The target is a DUF4136 domain-containing protein from unclassified Desulfobulbaceae.

Target sequence: MFKAKYFLPLFFVLFFLCSCGHKAAMVSSWVDSSGPDYHACDVLVIGVSKSEVVAKLWEAIFVEQFSAAGVQASANSVVIGHVPEPDRRSVEAAIQKAGAATVLITHVIDSSAETSTRPGFIRYEPGGFSHSLYGYYGRTYRAVYTPPLDVTRTTIRLETNLYDVAAARLIWSAQTEVRNPKLLRTDFGRVVGLLMTDMNKQGLLP

Starting nanobody, numbered sequentially along its chain: DVQLQESGGGLVQAGGSLRLSCAASGSLSSFILTGWWRQAPGKEREFVARIFNDGSTYLADSVKGRFTISIDSAENTLALQMNRLKPEDTAVYYCFAFSDFIYWGQGTQVTVSS

The two are predicted to dock like this:
């Protein structure tokens, strides 16, 4: 009866700590509680990006999620085409053309990158053999070298703001982070999900 | 991969009731929201109802007061209780679940005869 049974609890704690690393996280949010009960309705969605692909994808995912929640929404890139740096005139035109009552705008507020090196390693794979004199070895293993890799970790912080058009007021704001955004649709879907959850919690969805 | 399977569709007389169920291959509590859409022949799909994992619900005006959406946590199923059915409710009903993607069921036919 050794202390080996307490070895498992320490191993579980270490394993639990090593499993962290949320792909997307809510950082903060704020809602205007001083006025009427504002809601997201007839939403114009604007993704601020110089990349047309990124803006269109973000807007499409958000429109899809609003639609799934029973809220009408329009993508800015569909209403007026992609605008890399939206300004007052382009936003006003899109509001009018979409008949929007609210505007949701997302932009990048910070990005960081961190590089680390994974060490190289050698693994051994089964070799072939031959019935010929020169190739007559039993099954053999050959060394396969995997060189060191540089691994870059990227964290992007986004700010998403919801405005009431008629009041010209910011009614909700949220900050989110996403780590290593490689699969854009999945990664954007996760961020949108956090934002939709917070809007529901704050009473901004019907 | 998430799999959704609807059940409970069929033929019913106007004024009758049906209960649709949607079973998921994973826990329904892991989704942000779940719900129902429908598509009548020759029409675009339309929103019916949705429920967030905190229990907040929203129903389309055309079904409000007649339909109820709920989650049975014990059976891990999404349900749509449909009362006072009208011929206009005839459609294929699709369940959906959202987390990082929207997942759709295959649909179940509801036919309301006059």
């Amino acid at each position: 009866m050794f202390k080996a049974k307490y070895f498992l609890p320490l191993f579980f704690v270490l394993f639990f700590l090593c499993s962290c690393g949320h792909k997307a996280a809510m950082v903060s949010s704020w809602v205007d509680s001083s006025g009427p009960d504002y809601h997201a309705c007839d939403v114009l969605v604007i993704g601020v990006s110089k990349s047309e692909v990124v803006a269109k994808l973000w807007e499409a995912i958000f429109v899809e999620q609003f639609s799934a929640a029973g809220v009408q929404a329009s993508a800015n890139s569909v209403v007026i085409g992609h605008v890399p740096e939206p300004d007052r005139r382009s936003v006003e035109a899109a509001i009018q053309k979409a008949g929007a009552a609210t505007v949701l705008i997302t932009h990048v507020i910070d990005s960081s990158a961190e590089t680390s090196t994974r060490p190289g390693f050698i693994r051994y794979e089964p070799g072939g053999f031959s019935h010929s004199l020169y190739g007559y070895y039993g099954r053999t293993y050959r060394a396969v070298y995997t060189p060191p890799l540089d691994v870059t970790r990227t964290t992007i912080r986004l700010e998403t703001n919801l405005y009431d058009v008629a009041a010209a007021r910011l009614i909700w704001s949220a900050q989110t982070e996403v780590r290593n955004p490689k699969l854009l649709r999945t990664d954007f879907g996760r961020v949108v999900g956090l934002l939709m959850t917070d809007m529901n919690k704050q009473g901004l969805l019907p | 991969d998430v799999q959704l399977q609807e059940s409970g569709g069929g033929l019913v007389q106007a004024g009758g009731s049906l209960r649709l169920s949607c079973a998921a291959s994973g826990s329904l509590s892991s989704f942000i929201l779940t719900g129902w859409w429908r598509q009548a022949p020759g029409k675009e799909r339309e929103f019916v109802a949705r429920i967030f994992n905190d229990g907040s619900t929203y129903l389309a005006d055309s079904v409000k007061g007649r339909f109820t959406i709920s989650i049975d946590s014990a059976e891990n199923t999404l349900a749509l209780q449909m009362n006072r059915l009208k011929p206009e409710d005839t459609a294929v009903y699709y369940c959906f679940a959202f987390s990082d993607f929207i997942y759709w069921g295959q649909g179940t036919q509801v036919t309301v005869s006059s």

All structures and binding outcomes here are computed predictions, not measurements.

Problem: What happens when R50W replaces an arginine in the binder's CDR2 loop with tryptophan?

Solution: Predicted binding is greatly reduced, so the starting design remains the baseline. R50 hydrogen-bonds to the backbone of target A69 and P206 and rests against A69. The variant cannot be placed reliably on the target, probably because the rigid ring cannot reproduce those bonds.

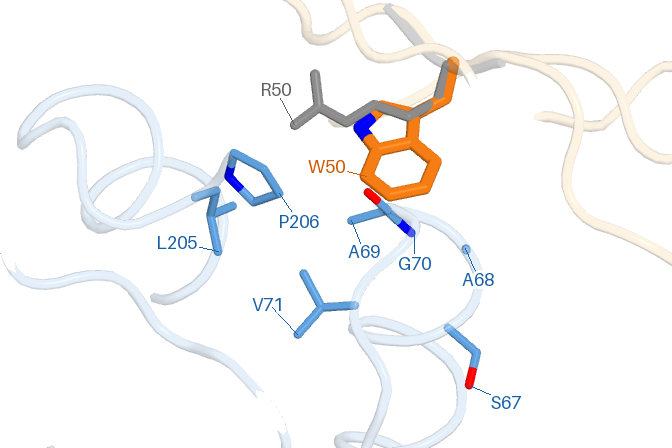
R50W overlaid on the baseline pose, with the old side chain gray, the new one orange, and target residues including A69, G70 and P206 blue. Only one of the repeated predictions is pictured each time, with dashes for its possible hydrogen bonds; the description keeps to bonds found in a majority of the models.

Problem: How does a small hydrophobic residue, R50V, fare at the same position?

Solution: It sharply reduces predicted binding and is dropped. No dependable binding mode emerges. Valine's short side chain has no hydrogen-bond donor, so the links to target A69 and P206 are presumably lost.

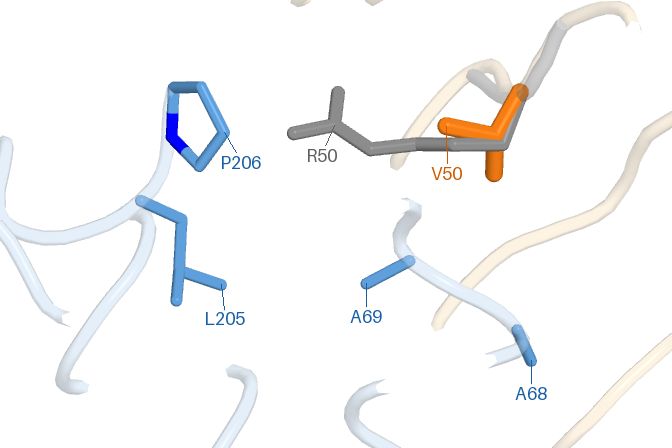
R50V laid onto the baseline pose beside target A68, A69, L205 and P206.

Problem: What does Y58L, exchanging a CDR2 aromatic ring for an aliphatic side chain, do?

Solution: Predicted binding is essentially unchanged, and the baseline keeps Y58. Leucine lies against target G70 and P206 as tyrosine does, suggesting that this spot needs neither ring nor hydroxyl. Binder framework residue F47 loses its contact with target A69 at no evident net cost.

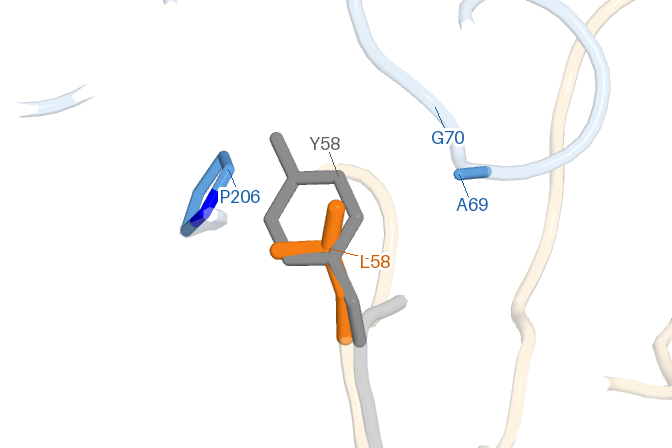
Y58L with target A69, G70 and P206.

Problem: What follows from S56L, which puts leucine in place of a CDR2 serine?

Solution: Predicted binding is strongly reduced, and serine stays. S56 only grazes target N200, yet the variant has no convincing bound arrangement. So slight a contact does not explain the loss, though leucine may be too bulky or too nonpolar beside the asparagine.

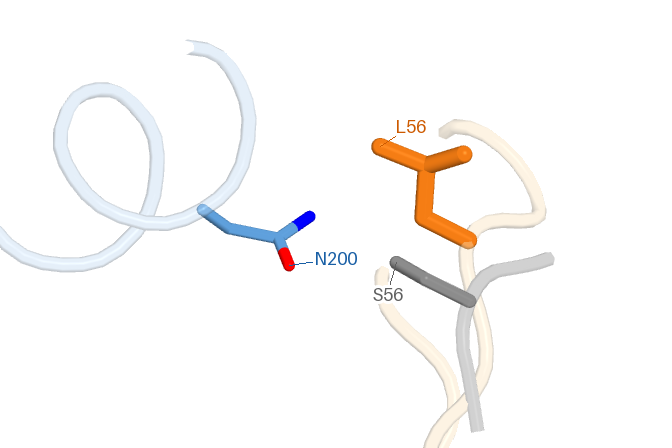
S56L with target N200.

Problem: How does the binder respond to a positive charge in CDR1, introduced by L33K?

Solution: With much reduced predicted binding, the variant is set aside. L33 lightly brushes target A68 and A69, whereas the lysine variant's placement is uncertain. These alanines offer no countercharge, so burying lysine beside them is likely costly.

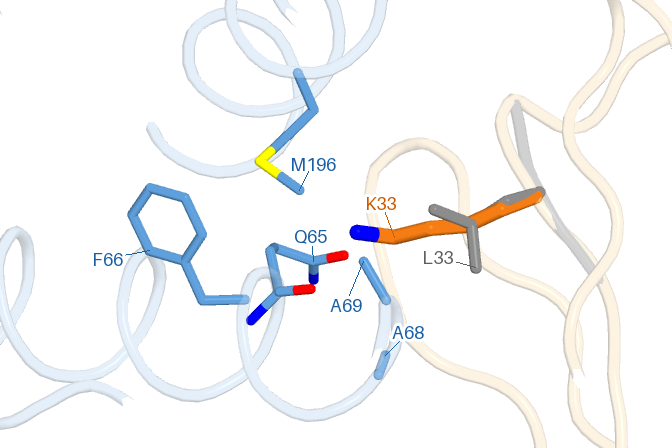
L33K superimposed on the baseline pose near target Q65, F66, A68, A69 and M196.

Problem: What about a negative charge one position earlier, I32D?

Solution: This leaves predicted binding about unchanged and is not carried forward. I32 sits against target G193, while D32 instead forms a salt bridge with target R190, and binder L33 settles against target A69. The new interactions may just offset the lost packing and the cost of stripping water from aspartate.

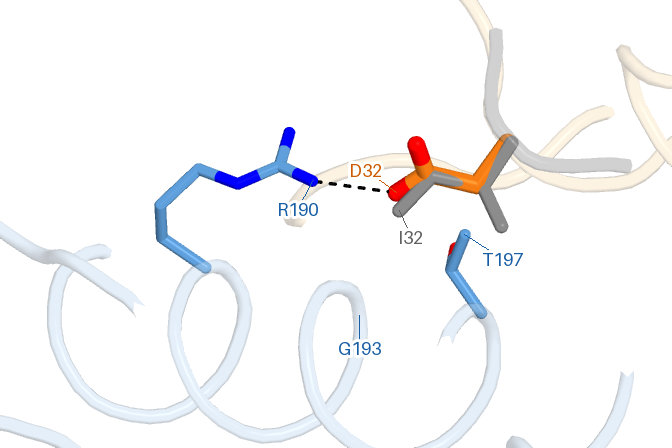
I32D with target R190, G193 and T197.

Problem: What is the effect of placing proline in CDR2 with D54P?

Solution: Predicted binding is heavily reduced, so D54 is retained. The aspartate hydrogen-bonds to target N200, and the proline variant yields no trustworthy complex. Proline's side chain cannot make that bond, and it also restricts the loop's backbone. Either effect could be responsible.

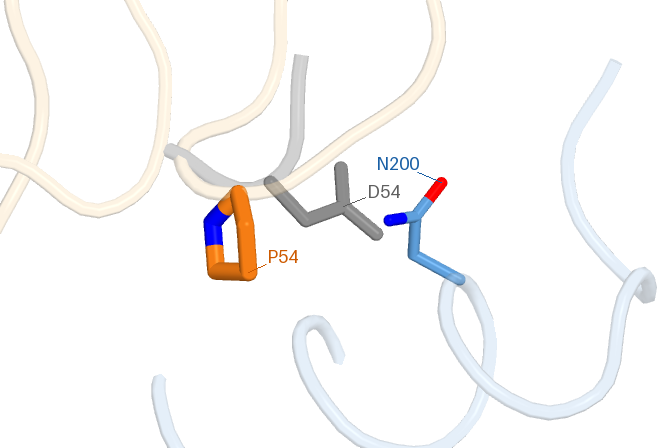
D54P with target N200.

Problem: How does R50Q, which offers a polar but neutral side chain in CDR2, compare with the baseline?

Solution: It brings a large reduction in predicted binding, and arginine stays. The variant finds no reliable position on the target. Glutamine can donate hydrogen bonds, but it probably lacks the reach and the broad charged head with which R50 joins the backbone of target A69 and P206.

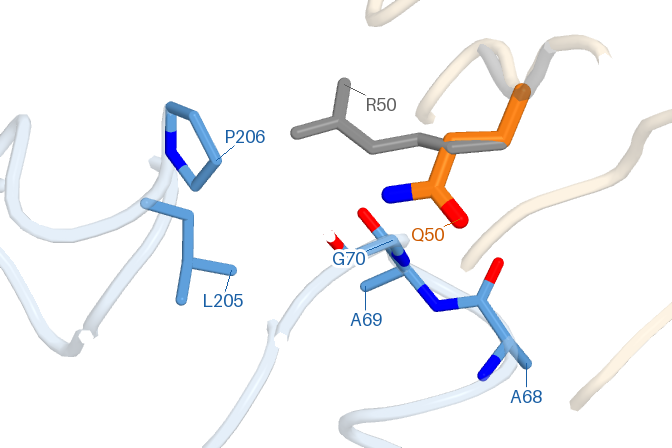
R50Q laid onto the baseline pose among target A68, A69, G70, L205 and P206.

Problem: What happens when L33F brings an aromatic ring into CDR1?

Solution: Predicted binding is improved, and this variant becomes the baseline. Where leucine scarcely reaches target A68 and A69, phenylalanine presses against both and also meets M196. The larger nonpolar side chain appears to fill a hydrophobic space between two helical stretches of the target.

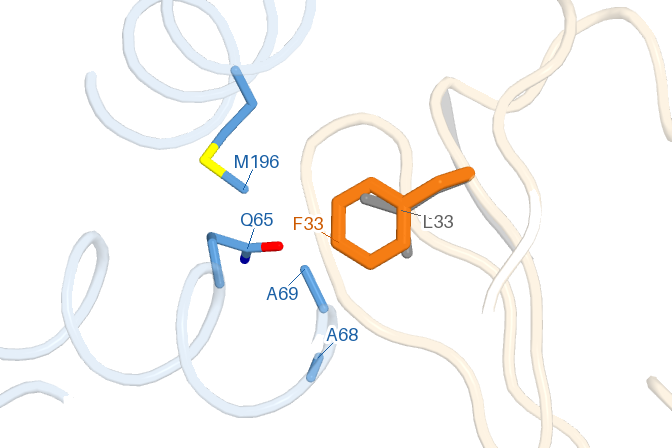
L33F with target Q65, A68, A69 and M196.

Problem: What does F33D, turning that ring into a small acid, do to the new baseline?

Solution: Predicted binding is severely reduced, so F33 is kept. The packing against target A68, A69 and M196 gives way to an uncertain binding mode. Taken with L33K, this suggests that the patch prefers nonpolar bulk to a charge of either sign.

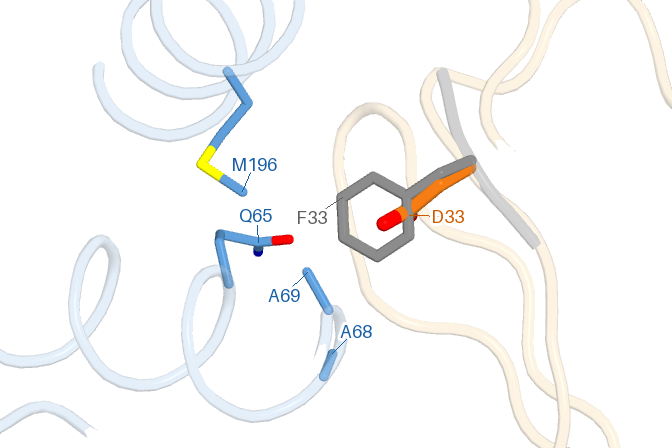
F33D overlaid on the baseline pose beside target Q65, A68, A69 and M196.

Problem: What if R50G removes the CDR2 arginine's side chain altogether?

Solution: The mutation greatly reduces predicted binding and is discarded. Glycine has nothing to extend toward target A69 and P206, and no credible complex is obtained. Since large, small and polar replacements all fare badly, the likely common cause is the loss of arginine's bonds to the target backbone.

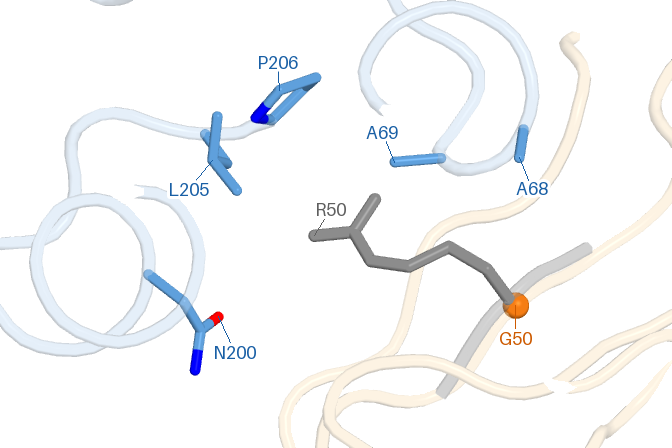
R50G laid onto the baseline pose near target A68, A69, N200, L205 and P206.

Problem: How does D100S, swapping a CDR3 acid for a small neutral residue, turn out?

Solution: It improves predicted binding and joins L33F in the baseline. D100 lies against target R190 without a modelled salt bridge. Serine keeps that contact and adds one with target G189. The smaller residue may fit closer to the helix, while shedding a charge that seems to contribute little.

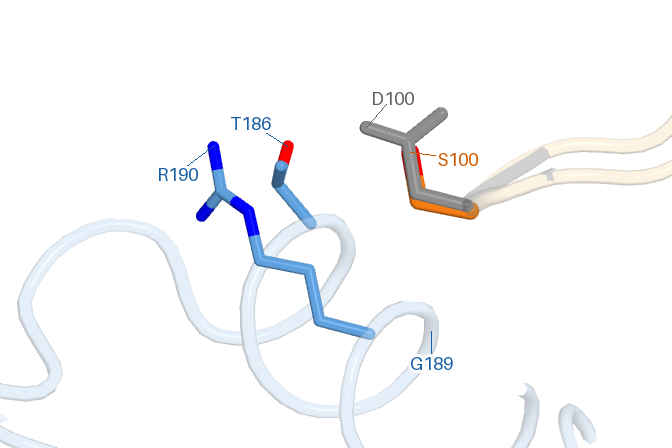
D100S, with the previous binder laid onto the new pose, beside target T186, G189 and R190.

Problem: What comes of enlarging a CDR2 aromatic side chain with F52W?

Solution: Predicted binding is reduced by a wide margin, and the baseline stands. F52 nestles against target N200 and L205, but the tryptophan variant cannot be positioned with confidence. The space may suit a single ring and be too tight for a fused pair.

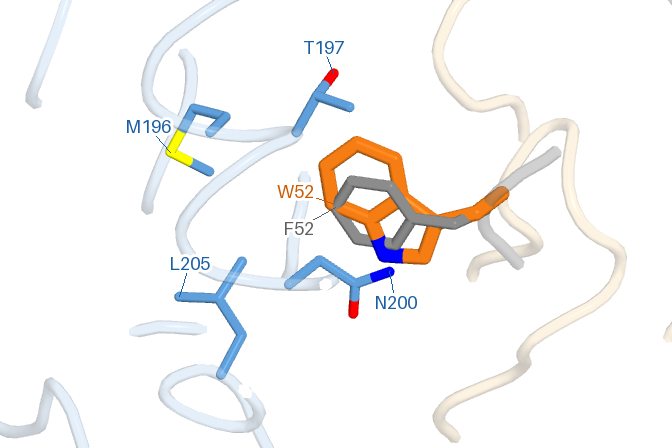
F52W with target M196, T197, N200 and L205.

Problem: What comes of shrinking a CDR3 side chain with F98V?

Solution: Predicted binding is improved, so F98V enters the baseline. F98 contacts target Q65 and G193, whereas valine keeps only Q65. The contacts alone do not explain the gain. One possibility is that less bulk lets CDR3 sit more comfortably against the helices.

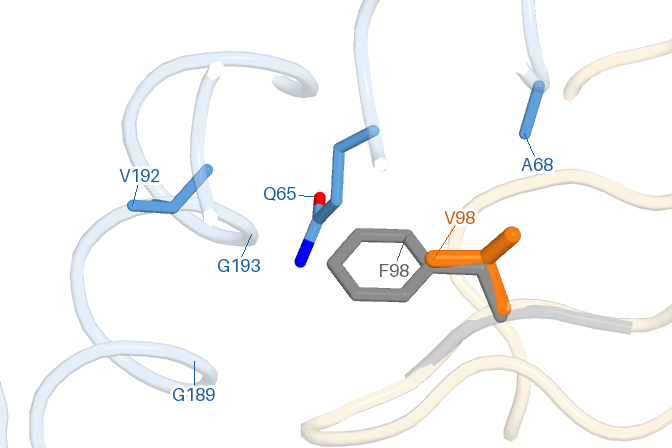
F98V with target Q65, A68, G189, V192 and G193.

Problem: How does T57L, replacing a CDR2 threonine with leucine, affect the design?

Solution: Predicted binding is effectively unchanged, and T57 remains. Threonine only skims target P206, and leucine makes no lasting contact with the target. This side chain probably points away from the interface.

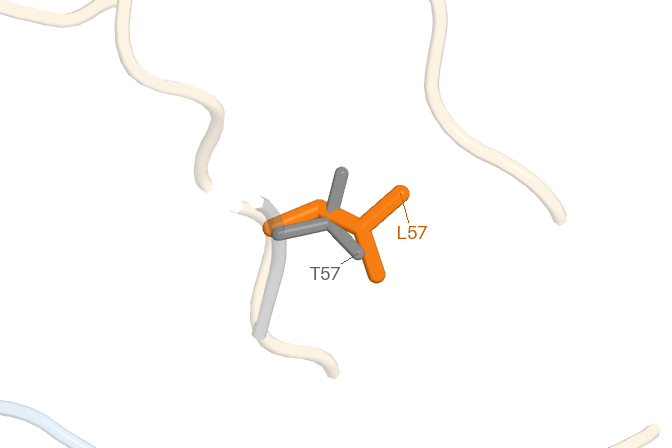
T57L, with no target residue near enough to be drawn.

The best design overall is L33F+D100S+F98V, whose predicted binding is greatly improved over the start and whose interface is modelled with confidence.

Final sequence: DVQLQESGGGLVQAGGSLRLSCAASGSLSSFIFTGWWRQAPGKEREFVARIFNDGSTYLADSVKGRFTISIDSAENTLALQMNRLKPEDTAVYYCFAVSSFIYWGQGTQVTVSS

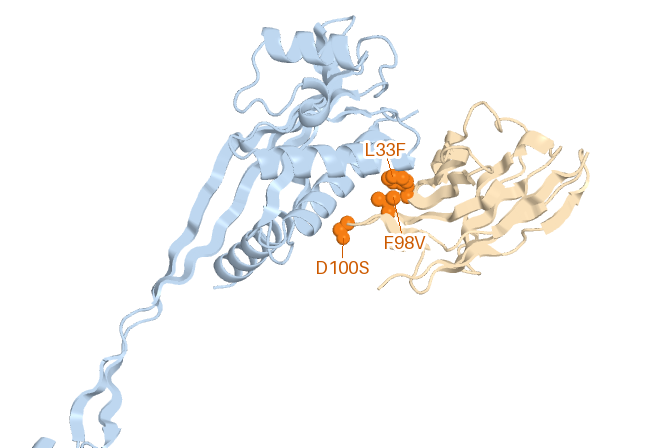
The whole final complex, with the target pale blue, the binder pale orange and the side chains of L33F+D100S+F98V as orange spheres.

The predictions favor a binder that preserves its CDR2 anchors: arginine at 50 to bond with the backbone of target A69 and P206, phenylalanine at 52 against target N200 and L205, and the small polar D54 and S56, both hydrogen-bonded to N200 in the final model. Binder position 58 accepts tyrosine or leucine against target G70 and P206.

Along the target's helices, they favor a large hydrophobic ring at binder position 33, covering target A68, A69 and M196, but smaller residues in CDR3: valine at 98 and serine at 100. Binder W37, F47, F96, F101 and I102 supply further packing, with W37 also bonding to the backbone of target A68, though no variant tests these positions. The changes to avoid, by these predictions, are replacing R50, placing a charge at 33, enlarging 52 to tryptophan, and introducing proline at 54 or leucine at 56.